A minibinder for a Pocilloporidae methyltransferase type 11 domain-containing protein

The target was a methyltransferase type 11 domain-containing protein from Pocilloporidae.

Target sequence: MVEVFDITIQEAMPDKPKCEVRIMEMGVGTGLLGLELKKKGYTNLDALHVSHKMLDEAKKKGVYTKLICSNLTEKRTPGIEDGEYNALILSGVVALVYIKPLAFHEMMRVVSNGGIICFDVLTKDIPDFRPAMIELEKQGLWTLIKEEQVPHYSIEDSALPKSTPVFAFKVNHKE

Starting binder sequence: MSERERIIRAIAKVFGVDLSEEQMEFIRDNPEIYEYFKEKLVEYAKADEEEREKLKRDVLEDLFYIFRFNPLR

Here is the predicted structure of the unmutated complex.
């Protein structure tokens, strides 16, 4: 996932240093993705998670600037302004257990025009999320830049997928 | 033990999953996630054997997706 994000940012924002790319990570958990982002040179990271306990663990990683304890829904997230971030990354969040497709509007709100939204989707829930992705693109609200299958954490149970789809979109606020 | 904690343990038992205390706390403290799995338990009660097997696979995928970055694994 971080590889897809990094390539997409470099293609979309070639003149912006990685340390100046303002990134929101939603659903950070204990902050493991933030460590990988830092290894790639991304040091302007804010974090959002519903659990204060998880954010305390993420804070210990020492890679996040601001930590927001909030849920991601279709409603405006307190403490985040319109277009505040150049990029949004979500790992392990886009699934029916956690959000509904209507949350895509709030995700687009927090990202600036021409900014990047990168996320994986739980494979079984693709039929529930992909129609919304296509509809939003038809409306001109974002443009699909990349779709790739990325290897999952290794799982010995053969009933589970060994890869997950990763999507990167460019946000369009020019309407 | 609260009703929510009792239901979370029932979810783990019905769907044949091992949840750590931290994972059960996460579900308990996140009402929307708790309601999602509670609805799966209701669906399971009404389902035939084929639907029950699908529900077990779906719940397992949900849990691995949510907890794949759990440092206590």
């Amino acid at each position: 996932m971080v590889e897809v994000f990094d390539i997409t940012i470099q293609e979309a924002m070639p003149d912006k240093p990685k340390c100046e790319v303002r990134i929101m990570e939603m659903g950070v958990g204990t902050g493991l993705l933030g460590l990988e982002l830092k290894k790639k040179g991304y040091t302007n990271l804010d974090a959002l998670h519903v659990s204060h306990k998880m954010l305390d663990e993420a804070k210990k990683k020492g890679v996040y600037t601001k930590l927001i304890c909030s849920n991601l829904t279709e409603k405006r997230t307190p403490g985040i302004e319109d277009g505040e971030y150049n990029a949004l990354i979500l790992s392990g969040v886009v699934a029916l257990v956690y959000i509904k497709p209507l949350a895509f509007h709030e995700m687009m709100r927090v990202v600036s025009n021409g900014g990047i939204i990168c996320f994986d989707v739980l494979t079984k829930d693709i039929p529930d999320f992909r129609p919304a992705m296509i509809e939003l693109e038809k409306q001109g609200l974002w443009t699909l830049i990349k779709e790739e299958q990325v290897p999952h954490y290794s799982i010995e149970d053969s009933a589970l997928p060994k890869s997950t789809p990763v999507f990167a979109f460019k946000v369009n606020h020019k309407e | 033990m609260s009703e929510r904690e009792r239901i979370i343990r029932a979810i783990a038992k019905v769907f044949g999953v091992d949840l750590s205390e931290e994972q059960m706390e996460f579900i308990r403290d996140n009402p929307e996630i708790y309601e999602y799995f509670k609805e799966k338990l209701v669906e399971y009660a009404k389902a035939d054997e084929e639907e029950r097997e699908k529900l077990k696979r779906d719940v397992l995928e949900d849990l691995f997706y949510i907890f794949r970055f759990n440092p206590l694994r």

All structures and binding effects described here were predicted by computation, not measured.

The first variant changed the binder's I to L at position 33, in helix 3, and R to L at position 73, its C-terminus. I33 had rested against target Y98, while R73 had no consistent partner. Predicted engagement with the target faded, and the starting binder remained the working design. The variant could not be placed reliably, so contacts offered no explanation.

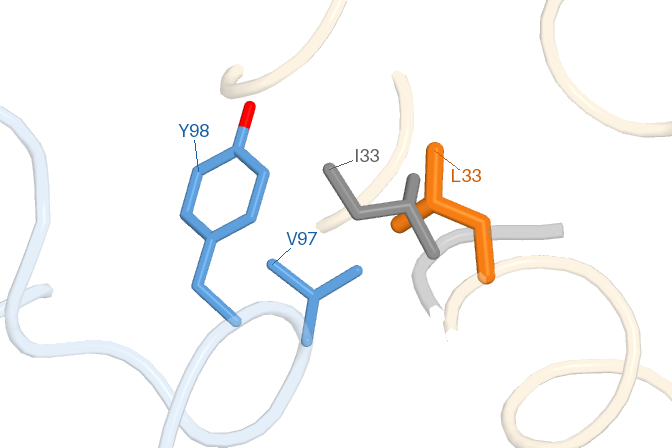
I to L at binder position 33 near target V97 and Y98, with the old side chain gray, the new one orange and target residues blue. Throughout, dashed lines are the polar contacts of just the one model drawn; a bond that most other predictions lack is treated as absent in the text.

Next came D to Y at position 58, in helix 4, where the aspartate lay against target K124. Compared with the working design, this produced looser predicted binding and was dropped. No dependable pose emerged, but a bulky, neutral ring may have suited the lysine less than a short acid.

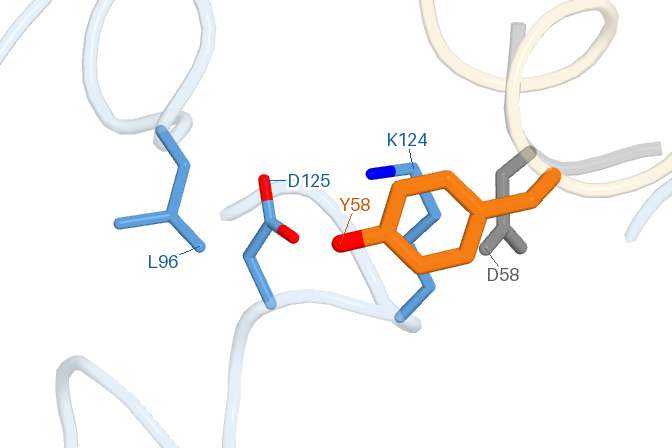
D to Y at position 58, with target L96, K124 and D125.

The same contact with target K124 was probed by D to E at position 58. This seemed to disfavor the modelled complex and was also set aside, again without a trustworthy pose. Since glutamate preserved the charge and added only one methylene, side-chain length probably mattered here.

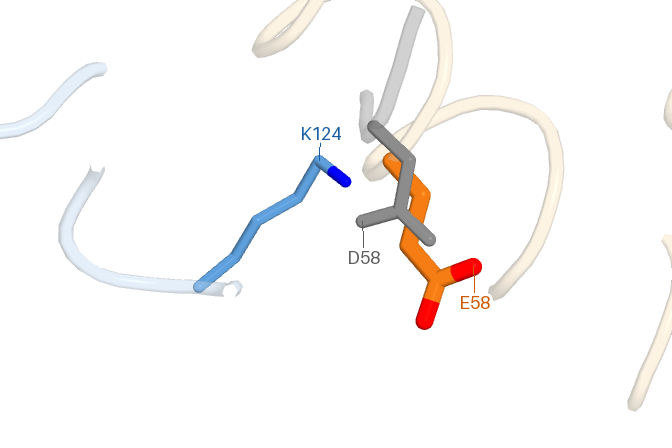
D to E at position 58, with target K124.

Y to P at position 36 was paired with F to Y at position 64. In helix 3, Y36 had packed on target L96 and V97 and hydrogen-bonded to K124; in helix 4, F64 had touched target L160. The pair made a far looser binder in the prediction and was discarded. Its placement was uncertain. Proline could have disrupted the helix as well as removing the tyrosine's contacts, though the mutations were not separated.

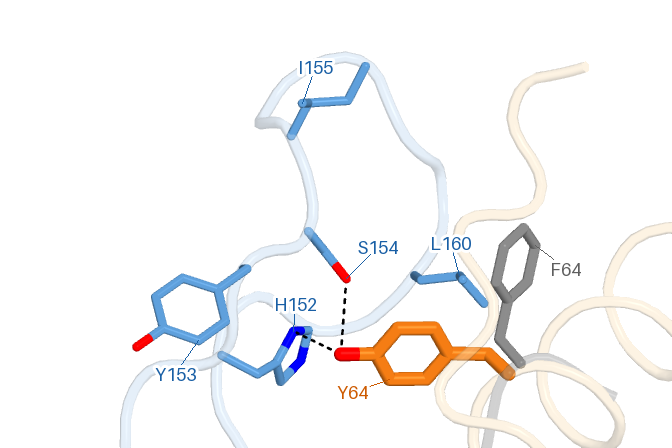
F to Y at position 64, with target H152, Y153, S154, I155 and L160.

Another variant carried Y to L at position 65, in helix 4. The tyrosine had packed against target G92 through A95, V121 and L122, with hydrogen bonds to the V94 backbone and to D120. Predicted engagement intensified greatly, and this became the working design. Leucine touched only target G92, Y98 and L122 and made no hydrogen bonds. A compact nonpolar side chain may have fitted these loops more easily, without the cost of burying a hydroxyl.

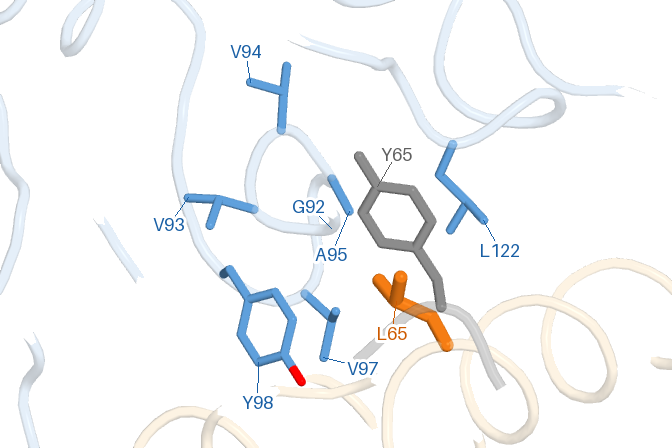
Y to L at position 65, with target G92, V93, V94, A95, V97, Y98 and L122.

With L65 in place, D to Y at position 58 again replaced the aspartate lying against target K124. Computed binding was much looser than for the working design, which stayed unchanged. The tyrosine still touched K124, but the binder shifted. Its L60 left target L160, and its E61 lost both target P161 and a hydrogen bond to the K124 backbone. The larger side chain may have levered helix 4 out of position.

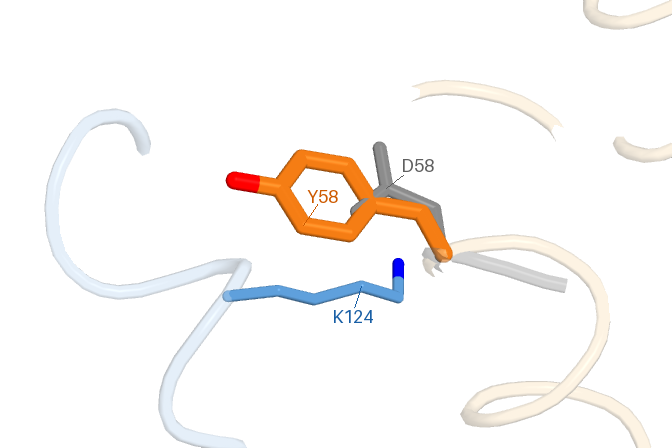
D to Y at position 58, with target K124.

L to Y at position 65 was then combined with L to R at position 72, in the binder's tail. L65 had contacted target G92, Y98 and L122, while L72 only grazed target H49 and M54. Together they seemed to disfavor the modelled complex strongly, and neither was retained. In a shifted pose, tyrosine kept leucine's partners, added target A95 and hydrogen-bonded to the G92 and V93 backbones; arginine brushed target L32 and L33. The result agreed with a preference for leucine at 65, although arginine may have contributed.

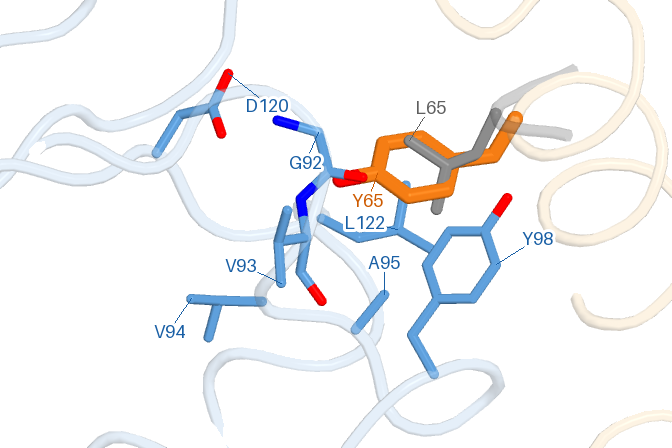
L to Y at position 65, with target G92, V93, V94, A95, Y98, D120 and L122.

The following variant had N to Q at position 30, in a loop, and F to Q at position 69, in helix 4. N30 had no steady partner in the working design, and F69 leaned on target H152. The binder was predicted to be neither tighter nor looser, so the working design stood. As the pose moved, Q30 met target V50 and Q69 hydrogen-bonded to the S91 backbone, while the binder's tail gained target H49, M54 and T30. Losses at target K124 and L122 may have cancelled those gains.

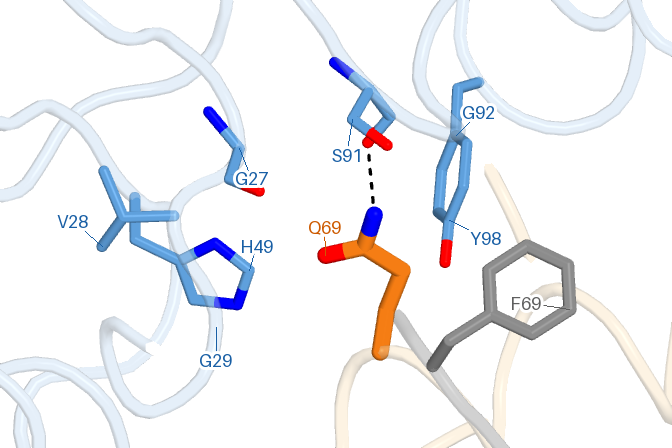
F to Q at position 69, with the old binder laid onto the new pose, beside target G27, V28, G29, H49, S91, G92 and Y98.

Y to T at position 36 was tested with E to D at position 61, in helix 4. Y36 had contacted target L96, V97 and K124. E61 had packed on target K124, L160 and P161 and hydrogen-bonded to the K124 backbone. Predicted engagement faded sharply, and the pair was dropped. No reliable pose was available, but both replacements were shorter, and either might have fallen short of its partners.

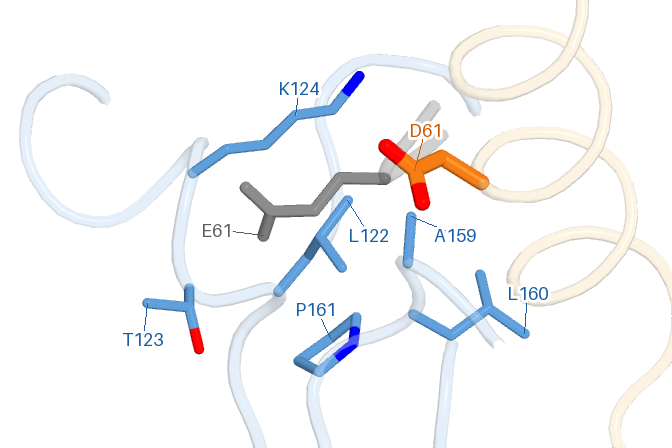
E to D at position 61, with target L122, T123, K124, A159, L160 and P161.

E to H at position 32, in helix 3, then accompanied F to Q at position 69. E32 had only skimmed target N71, and F69 lay on target H152. The combination produced tighter predicted binding and became the working design. The pose shifted, yet H32 also only skimmed N71 and Q69 had no stable partner, so these contacts did not explain the gain. Q69 had appeared in a neutral pair before, which hinted at a role for histidine without isolating it.

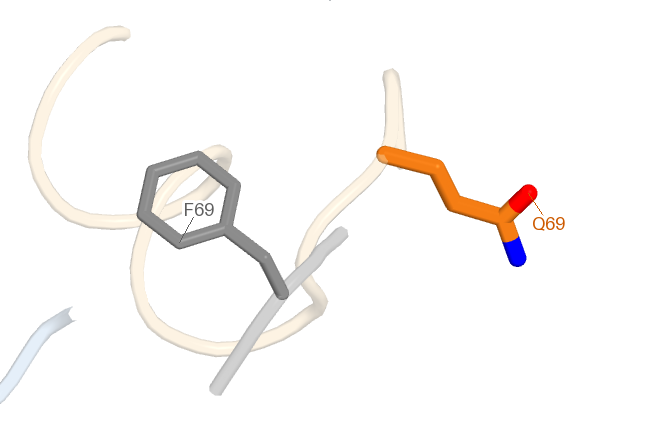
F to Q at position 69, with the old binder laid onto the new pose and no target residue near enough to draw.

The next pair was I to V at position 33 and D to Y at position 58. I33 now packed on target V97 and Y98, and D58 on target K124. The pair seemed to disfavor the modelled complex and was not kept. Both new residues held the same partners, while the binder's H32 gained target Y98 and its E61 lost target L122. Tyrosine's bulk was a plausible cause, given its earlier results, but valine could have shared the cost.

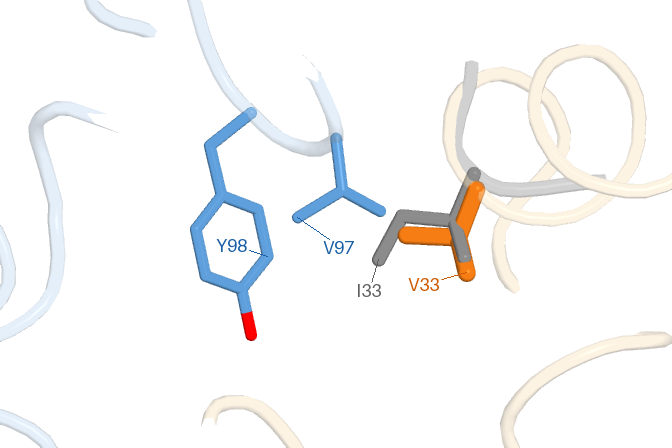
I to V at position 33, with target V97 and Y98.

I to V at position 33 was also tried with Y to F at position 36. I33 had touched target V97 and Y98, and Y36 had joined packing on L96 and V97 with a hydrogen bond to K124. These mutations made a looser predicted binder and were rejected. Valine reached only Y98, and phenylalanine kept the packing without the hydrogen bond. In the shifted pose, binder D62 and F64 gained target V97 and A159, but E61 lost its hydrogen bond to K124 and D62 its packing there. A weaker hold on that lysine was one possible reason.

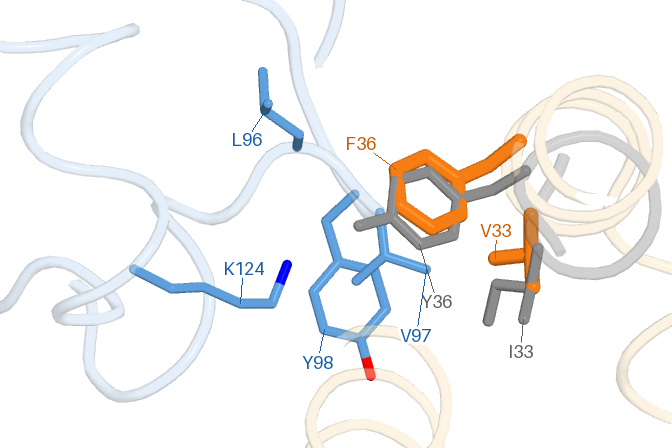
Y to F at position 36 and I to V at position 33, with target L96, V97, Y98 and K124.

Helix 4 then received E to Q at position 61 and F to A at position 64. E61 had packed on target L122, K124, L160 and P161 and hydrogen-bonded to the T123 and K124 backbones; F64 had touched target H152 and L160. Predicted engagement intensified, and both mutations entered the working design. Q61 retained only K124, and A64 only L160. The binder moved, its D62 gaining packing on target V97 while I33, D62 and L65 each gave up some elsewhere. Shedding a charge or a large ring may have let the helix settle more comfortably, but neither mutation could be credited alone.

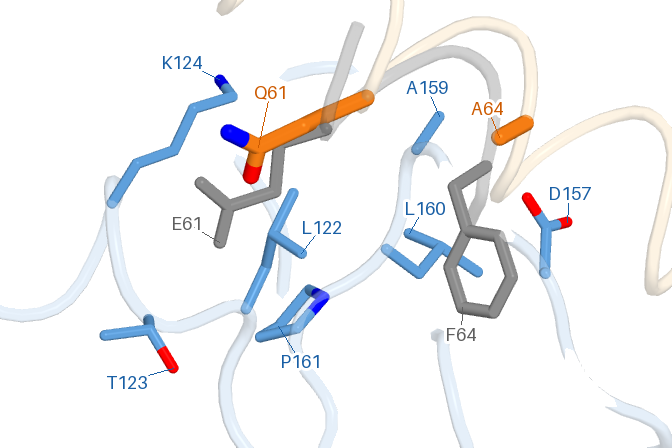
E to Q at position 61 and F to A at position 64, with target L122, T123, K124, D157, A159, L160 and P161.

H to K at position 32 came with I to W at position 33. By then H32 hydrogen-bonded to the backbone of target Y98 and packed on Y98 and K100, while I33 also rested on Y98. Computed binding was far looser, leaving the working design as it was. The variant had no credible pose. Lysine might have been repelled by K100, or tryptophan might have crowded Y98.

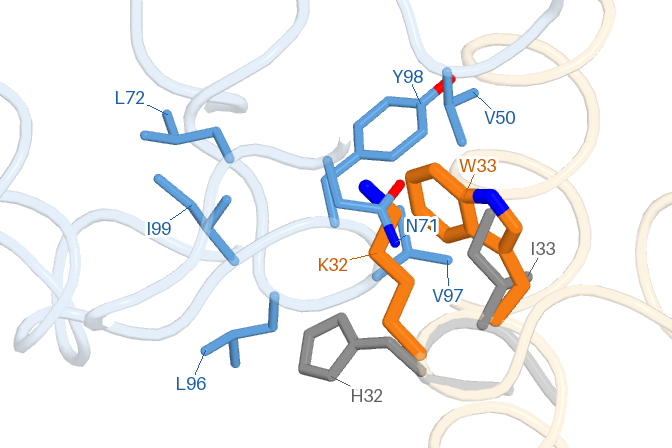
H to K at position 32 and I to W at position 33, laid onto the earlier design's pose, with target V50, N71, L72, L96, V97, Y98 and I99.

I to V at position 33 and Y to F at position 36 were repeated on this working design, where I33 touched target Y98 and Y36 contacted L96, V97 and K124. They seemed to disfavor the modelled complex and were not adopted. Both residues kept their packing partners, and only the hydrogen bond to K124 disappeared. That suggested the tyrosine hydroxyl mattered, although the smaller valine could not be excluded.

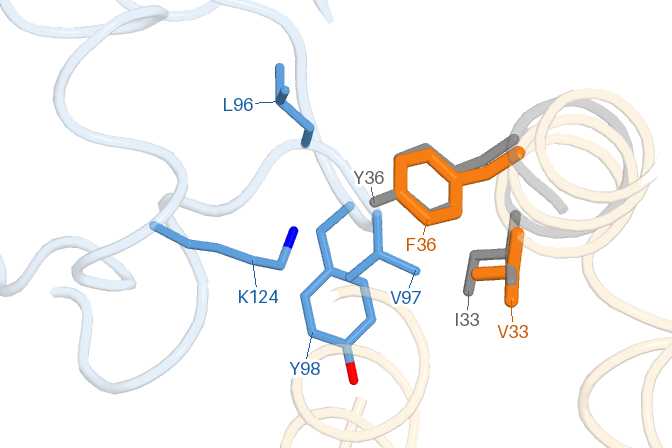
Y to F at position 36 and I to V at position 33, with target L96, V97, Y98 and K124.

D to Y at position 58 was paired with N to V at position 70, in the tail. D58 had lain against target K124, and N70 had hydrogen-bonded to target H49. The binder was predicted to be much looser, and the working design was retained. No firm pose resulted, but valine's side chain could not form that hydrogen bond, and tyrosine at 58 had already fared poorly alone.

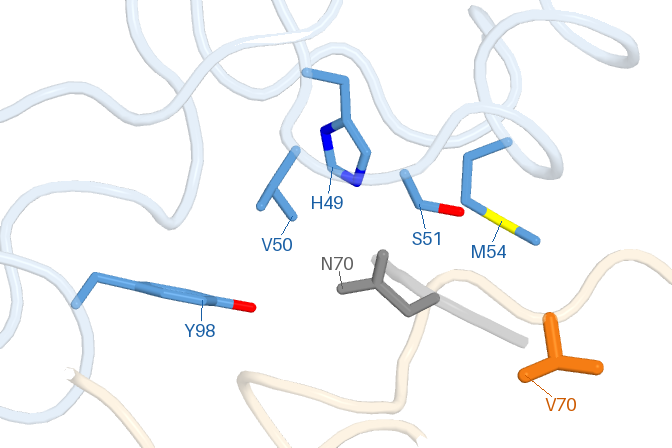
N to V at position 70, laid onto the earlier design's pose, with target H49, V50, S51, M54 and Y98.

The best design overall carried H32, Q61, A64, L65 and Q69. It was predicted to bind far better than the starting binder, with a confidently modelled interface.

Final binder sequence: MSERERIIRAIAKVFGVDLSEEQMEFIRDNPHIYEYFKEKLVEYAKADEEEREKLKRDVLQDLALIFRQNPLR

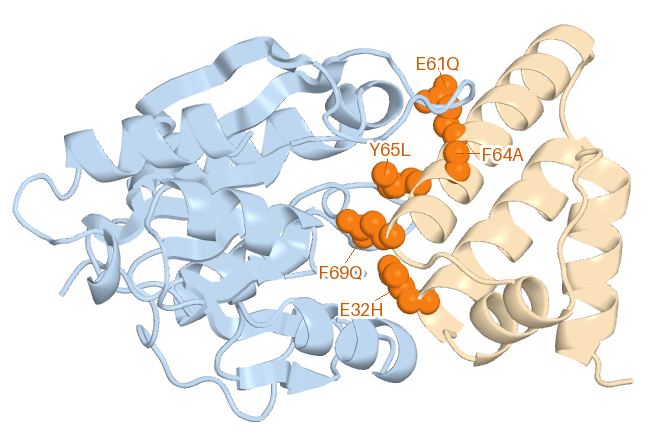
The final complex, with the target pale blue, the binder pale orange and side chains that differ from the start as orange spheres.

The predictions favored a binder that covered the target's L96, V97 and Y98 loop with nonpolar side chains at 33, 37, 65 and 66, and met target K124 with Y36, D58 and a salt bridge from D62. The clearest preferences were leucine over tyrosine at 65 and a short acid at 58. Isoleucine at 33 and tyrosine at 36 appeared worth preserving, though neither was changed alone. Histidine at 32, glutamine at 61 and 69, and alanine at 64 were supported only in pairs. Q69 ultimately hydrogen-bonded to the target's G27 and S91 backbones, while binder E22 paired with target K53 and binder N70 with target H49. The models argued against longer side chains at 58, stripping the ring or hydroxyl from 36, and adding charge and bulk together at 32 and 33.